The target is peptidyl-prolyl cis-trans isomerase.

Target sequence: MTAILHTNKGDITIEFFEAQAPNTVANFVKLAGEGFYDGTKFHRVIKGFMIQGGDPLTKDESKMDLWGTGGPGYKFADELGEGNKNNKNDIGTISMANAGPNTNGSQFFINVASNNFLDGKHTVFGRVTAGMDTIMSIENTATDENDRPKSPVVINSITLP

Starting minibinder sequence: DEKKEQKKLAKKFAKKLLKKMKKKGTKDPKKEVKDFFSDIGSNFENDEFFKKLLDALEKFAKR

Predicted starting complex, target first:
């Protein structure tokens, strides 16, 4: 299964790892289909590391001090596959942000480096199959002291098959 | 080979954090490393990569 993230910087196509992370993929697809991510921002961009989004609070500029703390109102278990080749935070993979074990919500990050020190700590649930040029454009955007893009990077909508 | 790539990545992150610390006027490398990872995940204080990053940052901060 694939999804297309339509950002104001271009499109990003993601192929999901349904066999490896079925509940994580189902959660992302459900939230995307409900429009949960529409208007959310990549609110934390760190060149040479990752780009992070999926916080519903980022739709509201007046809540900027709270960006990074939001979620869907629930948490769910990690899907970390021991000996599973897909549970590697390689460049171009998409992974769940969390606040410790089994605290997945809605926030995710896309690895722009091989961040394998994160393996076993963050569920990897897909990979970018098109739009790495869009990813690099986002990665190279100017940011403030809190790693927020100075010009907002917005997920306008997500197309599901 | 993985250890070599992690050491390179740790030095790269340490240079970014040093620049941030100088801009902010902060003198607490440990806090800066913790903040760097705080939004994506759990505490890495006992993690080997965290320790490599903190060591590199402290060395750069002395120069």

All structures here are computed models of the target–binder pair, and all binding outcomes are predictions, not measurements.

## Asp39Asn

What happens when Asp39Asn removes a charge from the binder's loop after helix 2?

Predicted affinity is about the same, so the starting design remains the baseline. Asparagine gives up the salt bridge to target Arg44 but still rests against it and keeps the backbone hydrogen bond to target Gln52. The charge appears dispensable.

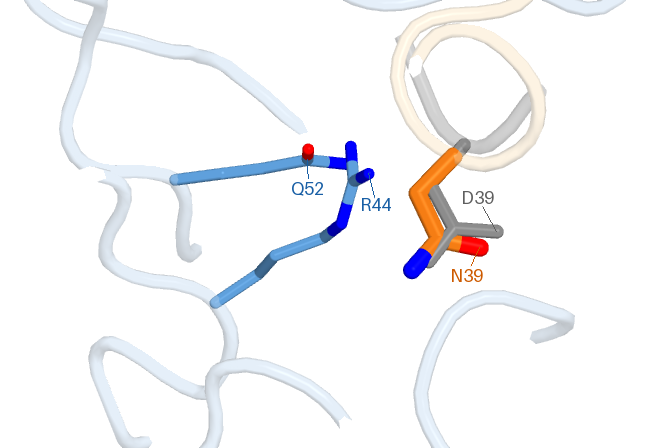
Asp39Asn beside target Arg44 and Gln52, with the old side chain gray, the new one orange and target residues blue. In every panel, a dashed line is a polar contact in that particular model; the discussion ignores those that don't recur across predictions.

## Phe13Tyr/Asp35Asn/Phe37Ala/Ile40Val

How does Phe13Tyr/Asp35Asn/Phe37Ala/Ile40Val, spanning helices 1 and 2 and the loop, fare?

This variant is predicted to bind worse and is dropped. In the baseline, both phenylalanines lie against target Phe49 and Phe117, Asp35 grazes target Arg44, and Ile40 sits among target Phe49, Phe109, Leu118 and His122. The variant cannot be placed reliably, so lost hydrophobic packing is only a possible cause, and no single substitution can be blamed.

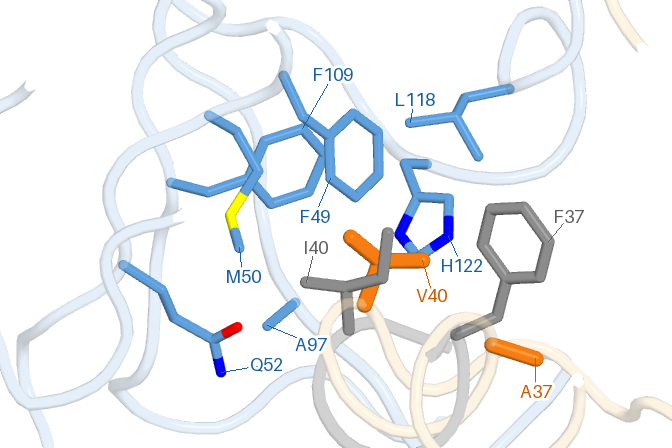
Ile40Val and Phe37Ala with target Phe49, Phe109, Leu118 and His122.

## Asp39Gly

What if Asp39Gly removes that loop side chain altogether?

Predicted affinity rises, and Gly39 joins the baseline. The contacts with target Arg44 go, as does binder Ile40's backbone hydrogen bond to target His122, while the bond to target Gln52 stays. Since removing only the charge made little difference, glycine's small size or backbone freedom may be what helps.

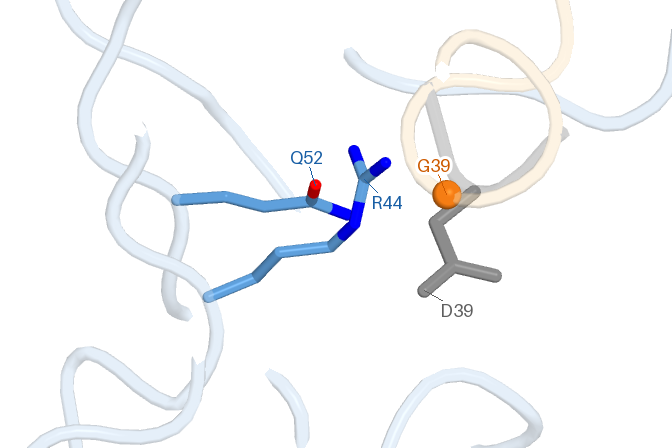
Asp39Gly with target Arg44 and Gln52.

## Phe13Leu

What does Phe13Leu do in helix 1?

By the model, the variant is less likely to bind, so Phe13 stays. Its ring lies against target Phe49 and Phe117, whereas leucine only brushes the former. The smaller side chain probably cannot span both aromatic rings.

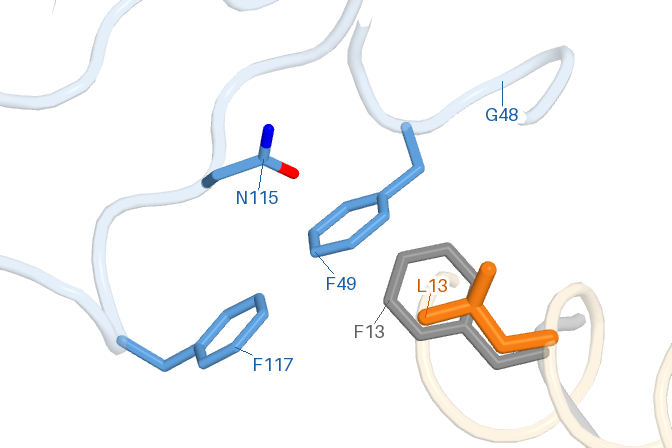
Phe13Leu with target Phe49 and Phe117.

## Phe13Ile

How does Phe13Ile, branched closer to the backbone, compare with the baseline?

Predicted affinity falls, and the substitution is discarded. Isoleucine makes no lasting contact with target Phe49, Phe117 or their neighbors, suggesting that hydrophobicity without phenylalanine's reach and flat shape is insufficient.

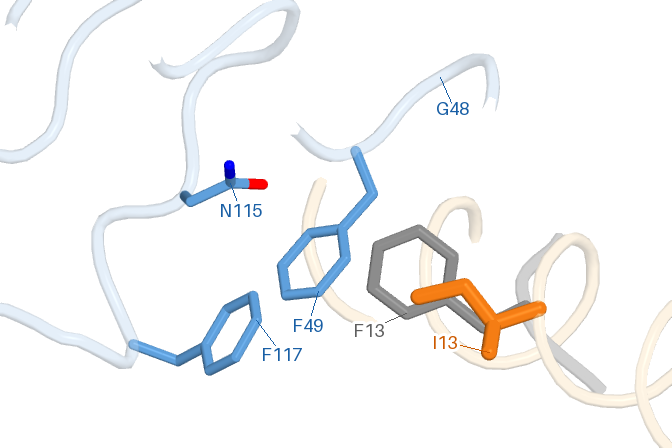
Phe13Ile with target Phe49 and Phe117.

## Lys16His/Phe37Leu/Phe44Lys/Lys59Glu

What comes of Lys16His/Phe37Leu/Phe44Lys/Lys59Glu, which alters all three helices and the loop?

The variant is predicted to bind better and becomes the baseline. Lys16 hydrogen-bonds to the backbone of target Lys47; His16 instead meets target Ile46 and hydrogen-bonds to target Asp147. Binder Gln6 gains contacts with target Asn116 and Phe117, and binder Lys20 settles against target Asp147.

Meanwhile, Leu37 gives up most of the packing with target Phe49 and Phe117, Lys44 loses target Leu118 and Lys121, and backbone bonds to target Arg44, Gln52 and Asn98 disappear. Position 59 has no steady contact either way. The helix 1 gains may outweigh these losses, but no substitution can be credited alone.

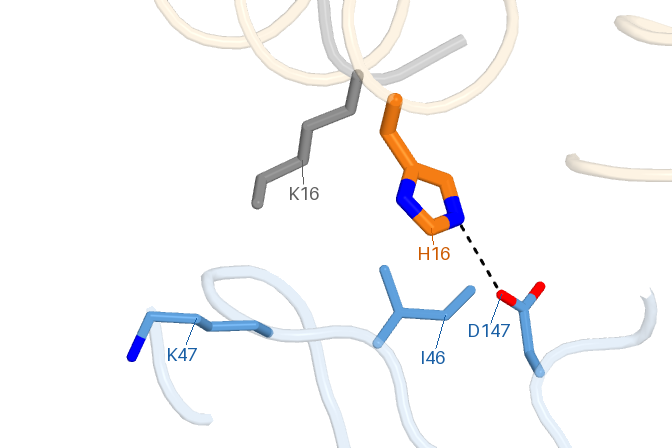
Lys16His with target Ile46, Lys47 and Asp147.

## Lys24Tyr

How does helix 1 respond to Lys24Tyr?

Predicted binding is worse, so Lys24 stays. Both side chains touch target Glu145, but with tyrosine, binder His16 loses its hydrogen bond to target Asp147 and binder Lys20 its packing there. Other contacts form, including one from Lys20 to the target Glu145 backbone, yet a positive charge may suit this acidic loop better.

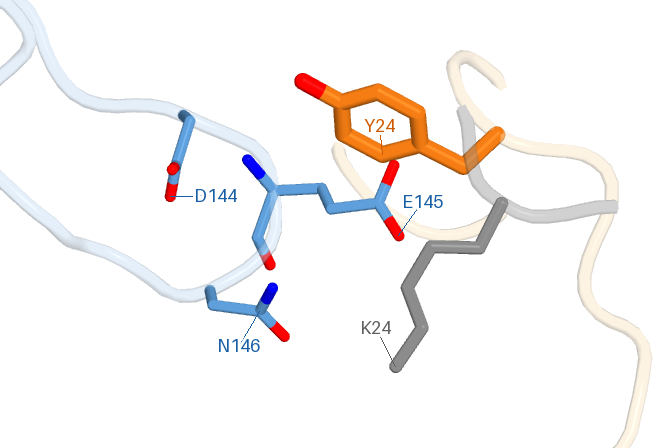
Lys24Tyr with target Asp144, Glu145 and Asn146.

## Glu45Gln

What follows from neutralizing a loop residue with Glu45Gln?

Modeled affinity falls, and the baseline stands. Unlike glutamate, glutamine rests against target Lys121 and makes a backbone hydrogen bond to it. Backbone bonds elsewhere in the loop rearrange, and binder Ile40 trades packing with target Met50 and Gln52 for His122. These mixed changes do not clearly explain the decline.

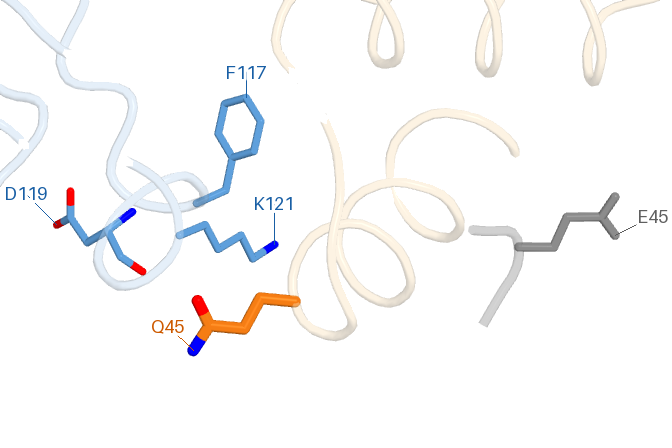
Glu45Gln with target Phe117, Asp119 and Lys121, the old binder laid onto the new pose.

## Gln6Asn

What if Gln6Asn shortens a helix 1 side chain by one carbon?

Predicted affinity falls sharply, so Gln6 is kept. Glutamine hydrogen-bonds to target Asn116 while lying against target Phe117; asparagine loses the bond and hardly reaches the ring. Length seems essential for doing both jobs, though the binder's loop contacts also shift.

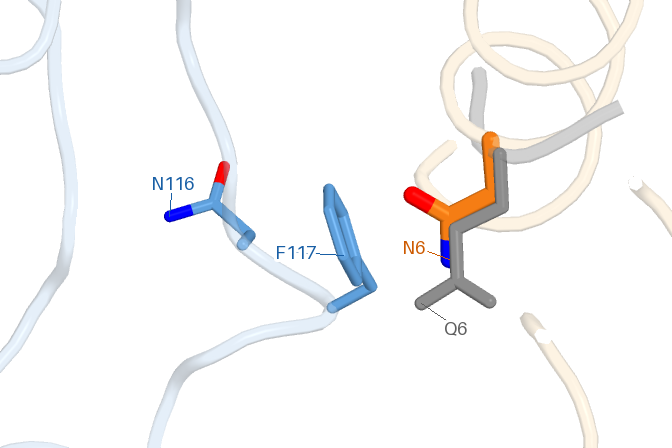
Gln6Asn with target Asn116 and Phe117.

## Glu5Asp/Gln6Val/Leu9Phe/Phe49Leu

Where does Glu5Asp/Gln6Val/Leu9Phe/Phe49Leu, in binder helices 1 and 3, lead?

The variant is far less likely to bind, by the model, and is set aside. Val6, Phe9 and Leu49 preserve contact with target Phe117, Asp5 grazes it, and Phe9 also reaches target Phe49. However, valine cannot form Gln6's hydrogen bond to target Asn116, and binder Phe13, His16 and Lys20 each lose packing. Helix 1 may sit less well, though the individual effects are unresolved.

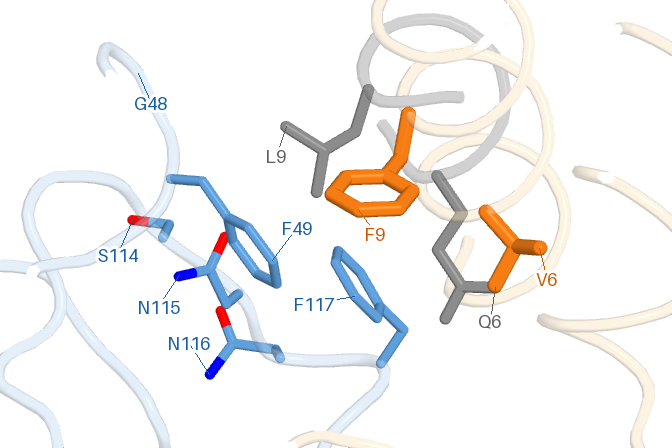
Leu9Phe and Gln6Val with target Phe49, Asn116 and Phe117.

## Ile40Val

What does the loop substitution Ile40Val do on its own?

It is predicted to bind better and is carried forward. Valine keeps isoleucine's hydrophobic partners, target Phe49, Met50, Phe109 and Leu118, and no longer presses against polar target Gln52. The smaller residue may fit this pocket more comfortably, a benefit not visible in the earlier combined variant.

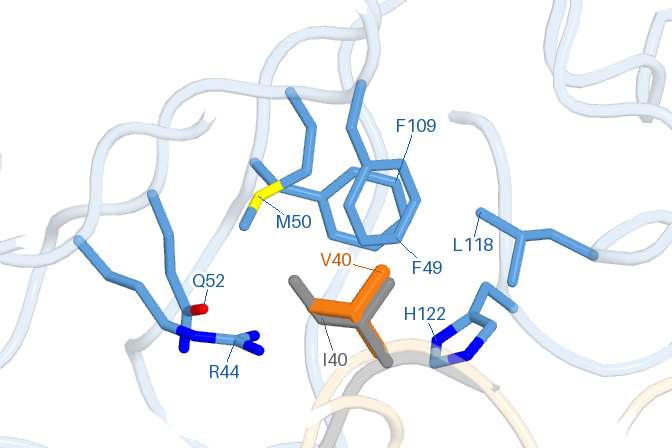
Ile40Val with target Phe49, Met50, Gln52, Phe109 and Leu118.

## Asp47Lys

What happens when Asp47Lys reverses a loop charge?

Predicted affinity falls steeply, and Asp47 stays. Aspartate forms a salt bridge with target Lys121, whereas lysine finds no steady partner and may be repelled. New contacts elsewhere, with target Arg44 and Phe117, apparently do not compensate.

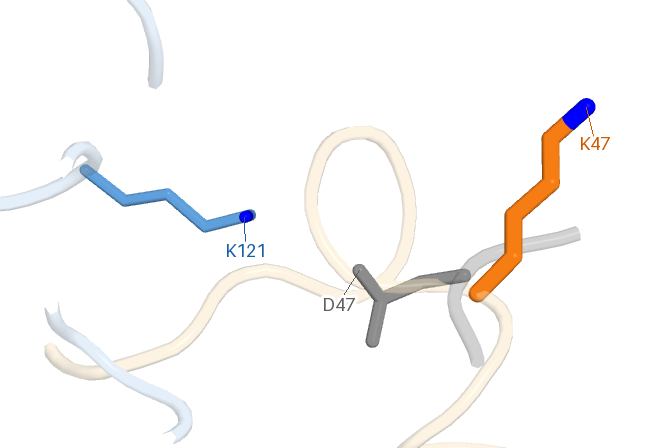
Asp47Lys with target Lys121.

## Phe13Trp

How does the larger ring of Phe13Trp fare in helix 1?

The variant is predicted to bind worse and is not kept. Tryptophan retains target Phe49 but leaves target Phe117 for Ile46 and Gly48. Binder His16 loses target Ile46, and binder Glu5 and Gln6 lose their hydrogen bonds to target Asn116, suggesting that the bulk nudges the helix.

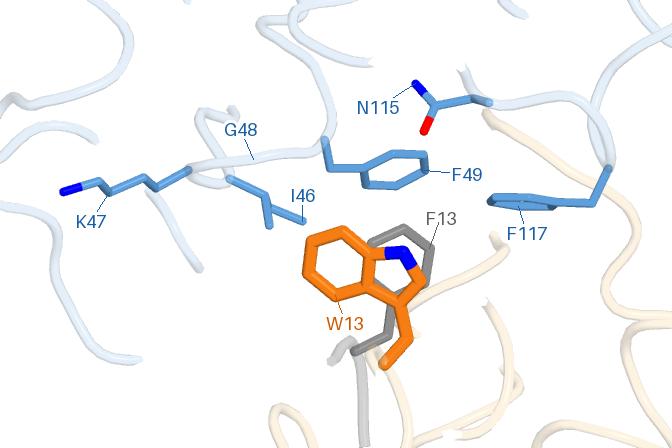
Phe13Trp with target Ile46, Gly48, Phe49 and Phe117.

## Asp35Trp/Gly41Ser/Ser42Gln/Phe49Tyr

What if Asp35Trp/Gly41Ser/Ser42Gln/Phe49Tyr enlarges residues in the loop and its flanking helices?

By the model, binding is much less likely, so the baseline holds. There, Asp35 skims target Arg44, Gly41 makes a backbone hydrogen bond to target His122, Ser42 touches target Lys121, and binder Phe49 meets target Phe117. The variant's placement is too uncertain to compare contacts, leaving crowding as only a guess.

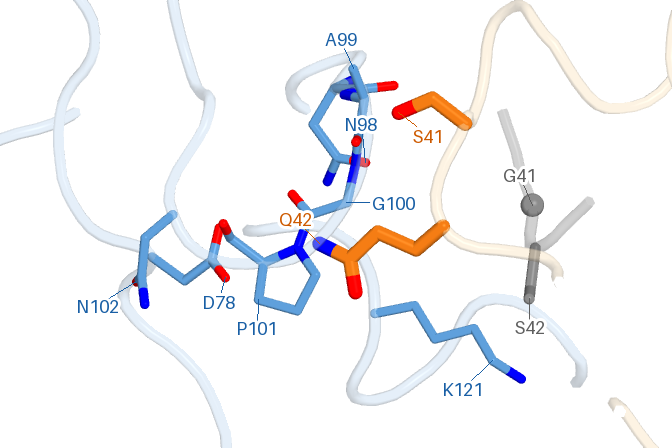
Gly41Ser and Ser42Gln, laid onto the baseline pose, with target Asn98, Ala99, Gly100 and Lys121.

## Glu2Thr

What is the effect of Glu2Thr at the start of helix 1?

Predicted affinity is essentially unchanged, and Glu2 remains. Glutamate rests against target Asn116 while threonine scarcely reaches it, so this contact seems to contribute little.

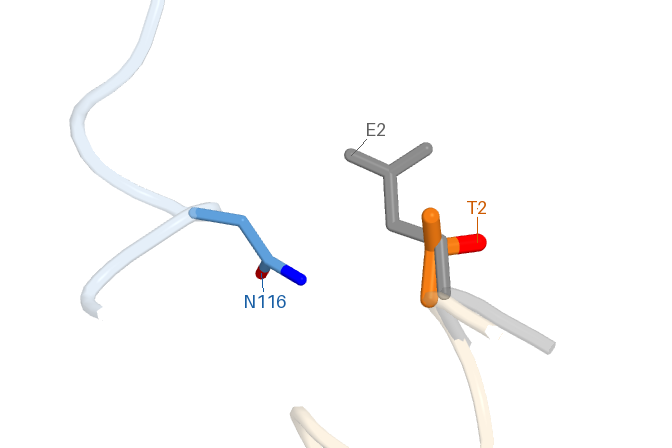
Glu2Thr with target Asn116.

## Ser42Glu

What does adding a loop charge through Ser42Glu do?

The variant is about as likely to bind, by the model, and Ser42 stays. Serine sits against target Lys121; glutamate only grazes it and forms no salt bridge. A nearby opposite charge does not guarantee pairing.

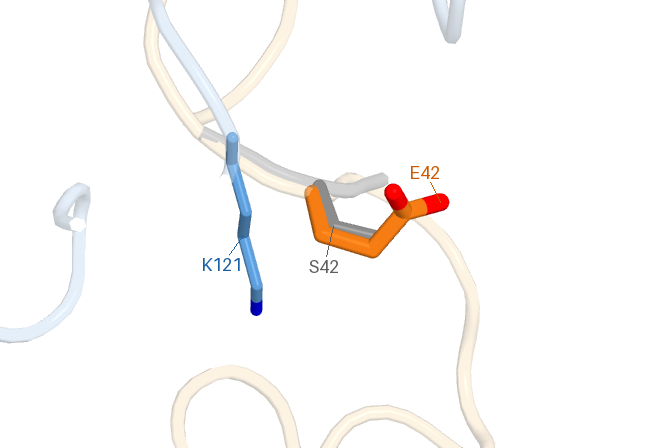
Ser42Glu with target Lys121.

## Gln6Asp/Phe13Leu/Lys24Glu/Lys27Thr

How does Gln6Asp/Phe13Leu/Lys24Glu/Lys27Thr, along helix 1 and just beyond, turn out?

It is predicted to bind far worse and is dropped. Asp6 loses the hydrogen bond to target Asn116 and most contact with target Phe117, and Leu13 holds only target Phe49. Glu24 barely meets target Glu145, perhaps through repulsion, while position 27 has no steady contact before or after. Earlier single substitutions make positions 6 and 13 plausible contributors.

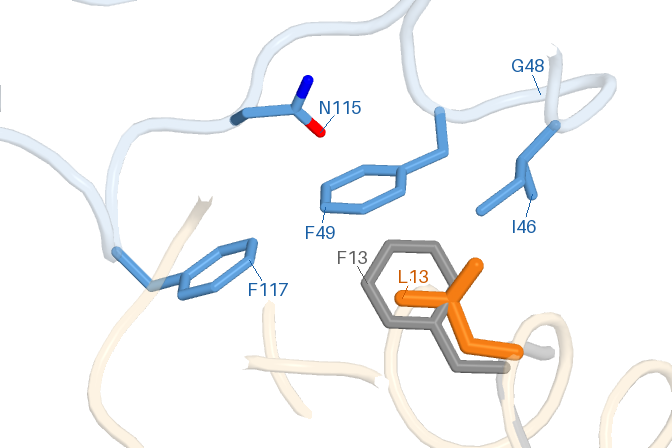
Phe13Leu with target Ile46, Phe49 and Phe117.

## The resulting design

Which design comes out best?

It carries Lys16His/Phe37Leu/Asp39Gly/Ile40Val/Phe44Lys/Lys59Glu, has a confidently modeled interface and is predicted to bind far better than the start.

Final sequence: DEKKEQKKLAKKFAKHLLKKMKKKGTKDPKKEVKDFLSGVGSNKENDEFFKKLLDALEEFAKR

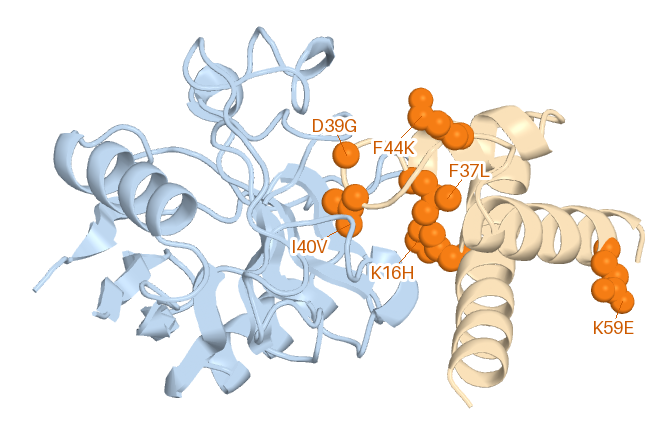
The final complex, with the target pale blue, the binder pale orange and side chains that differ from the start as orange spheres.

What does this target want from a binder?

The predictions favor hydrophobic cover for target Phe49 and Phe117, supplied by binder Leu9, Phe13, Phe36 and Phe49. At binder position 13, phenylalanine is preferred to leucine, isoleucine and tryptophan. In the loop, they favor Gly39, whose backbone pairs with target Asn98, and compact Val40 in the hydrophobic pocket.

The best-supported polar contacts are binder Gln6 with target Asn116 and acidic binder Asp47 with target Lys121. Binder His16, Lys20 and Lys24 offer hydrogen bonding or positive charge to the target's acidic Glu145–Asp147 loop, although His16 is never tested alone. Binder positions 2 and 42 tolerate the single substitutions tried.

The predictions argue against shortening Gln6, reversing the charge of Asp47, resizing Phe13 or replacing Lys24 with tyrosine.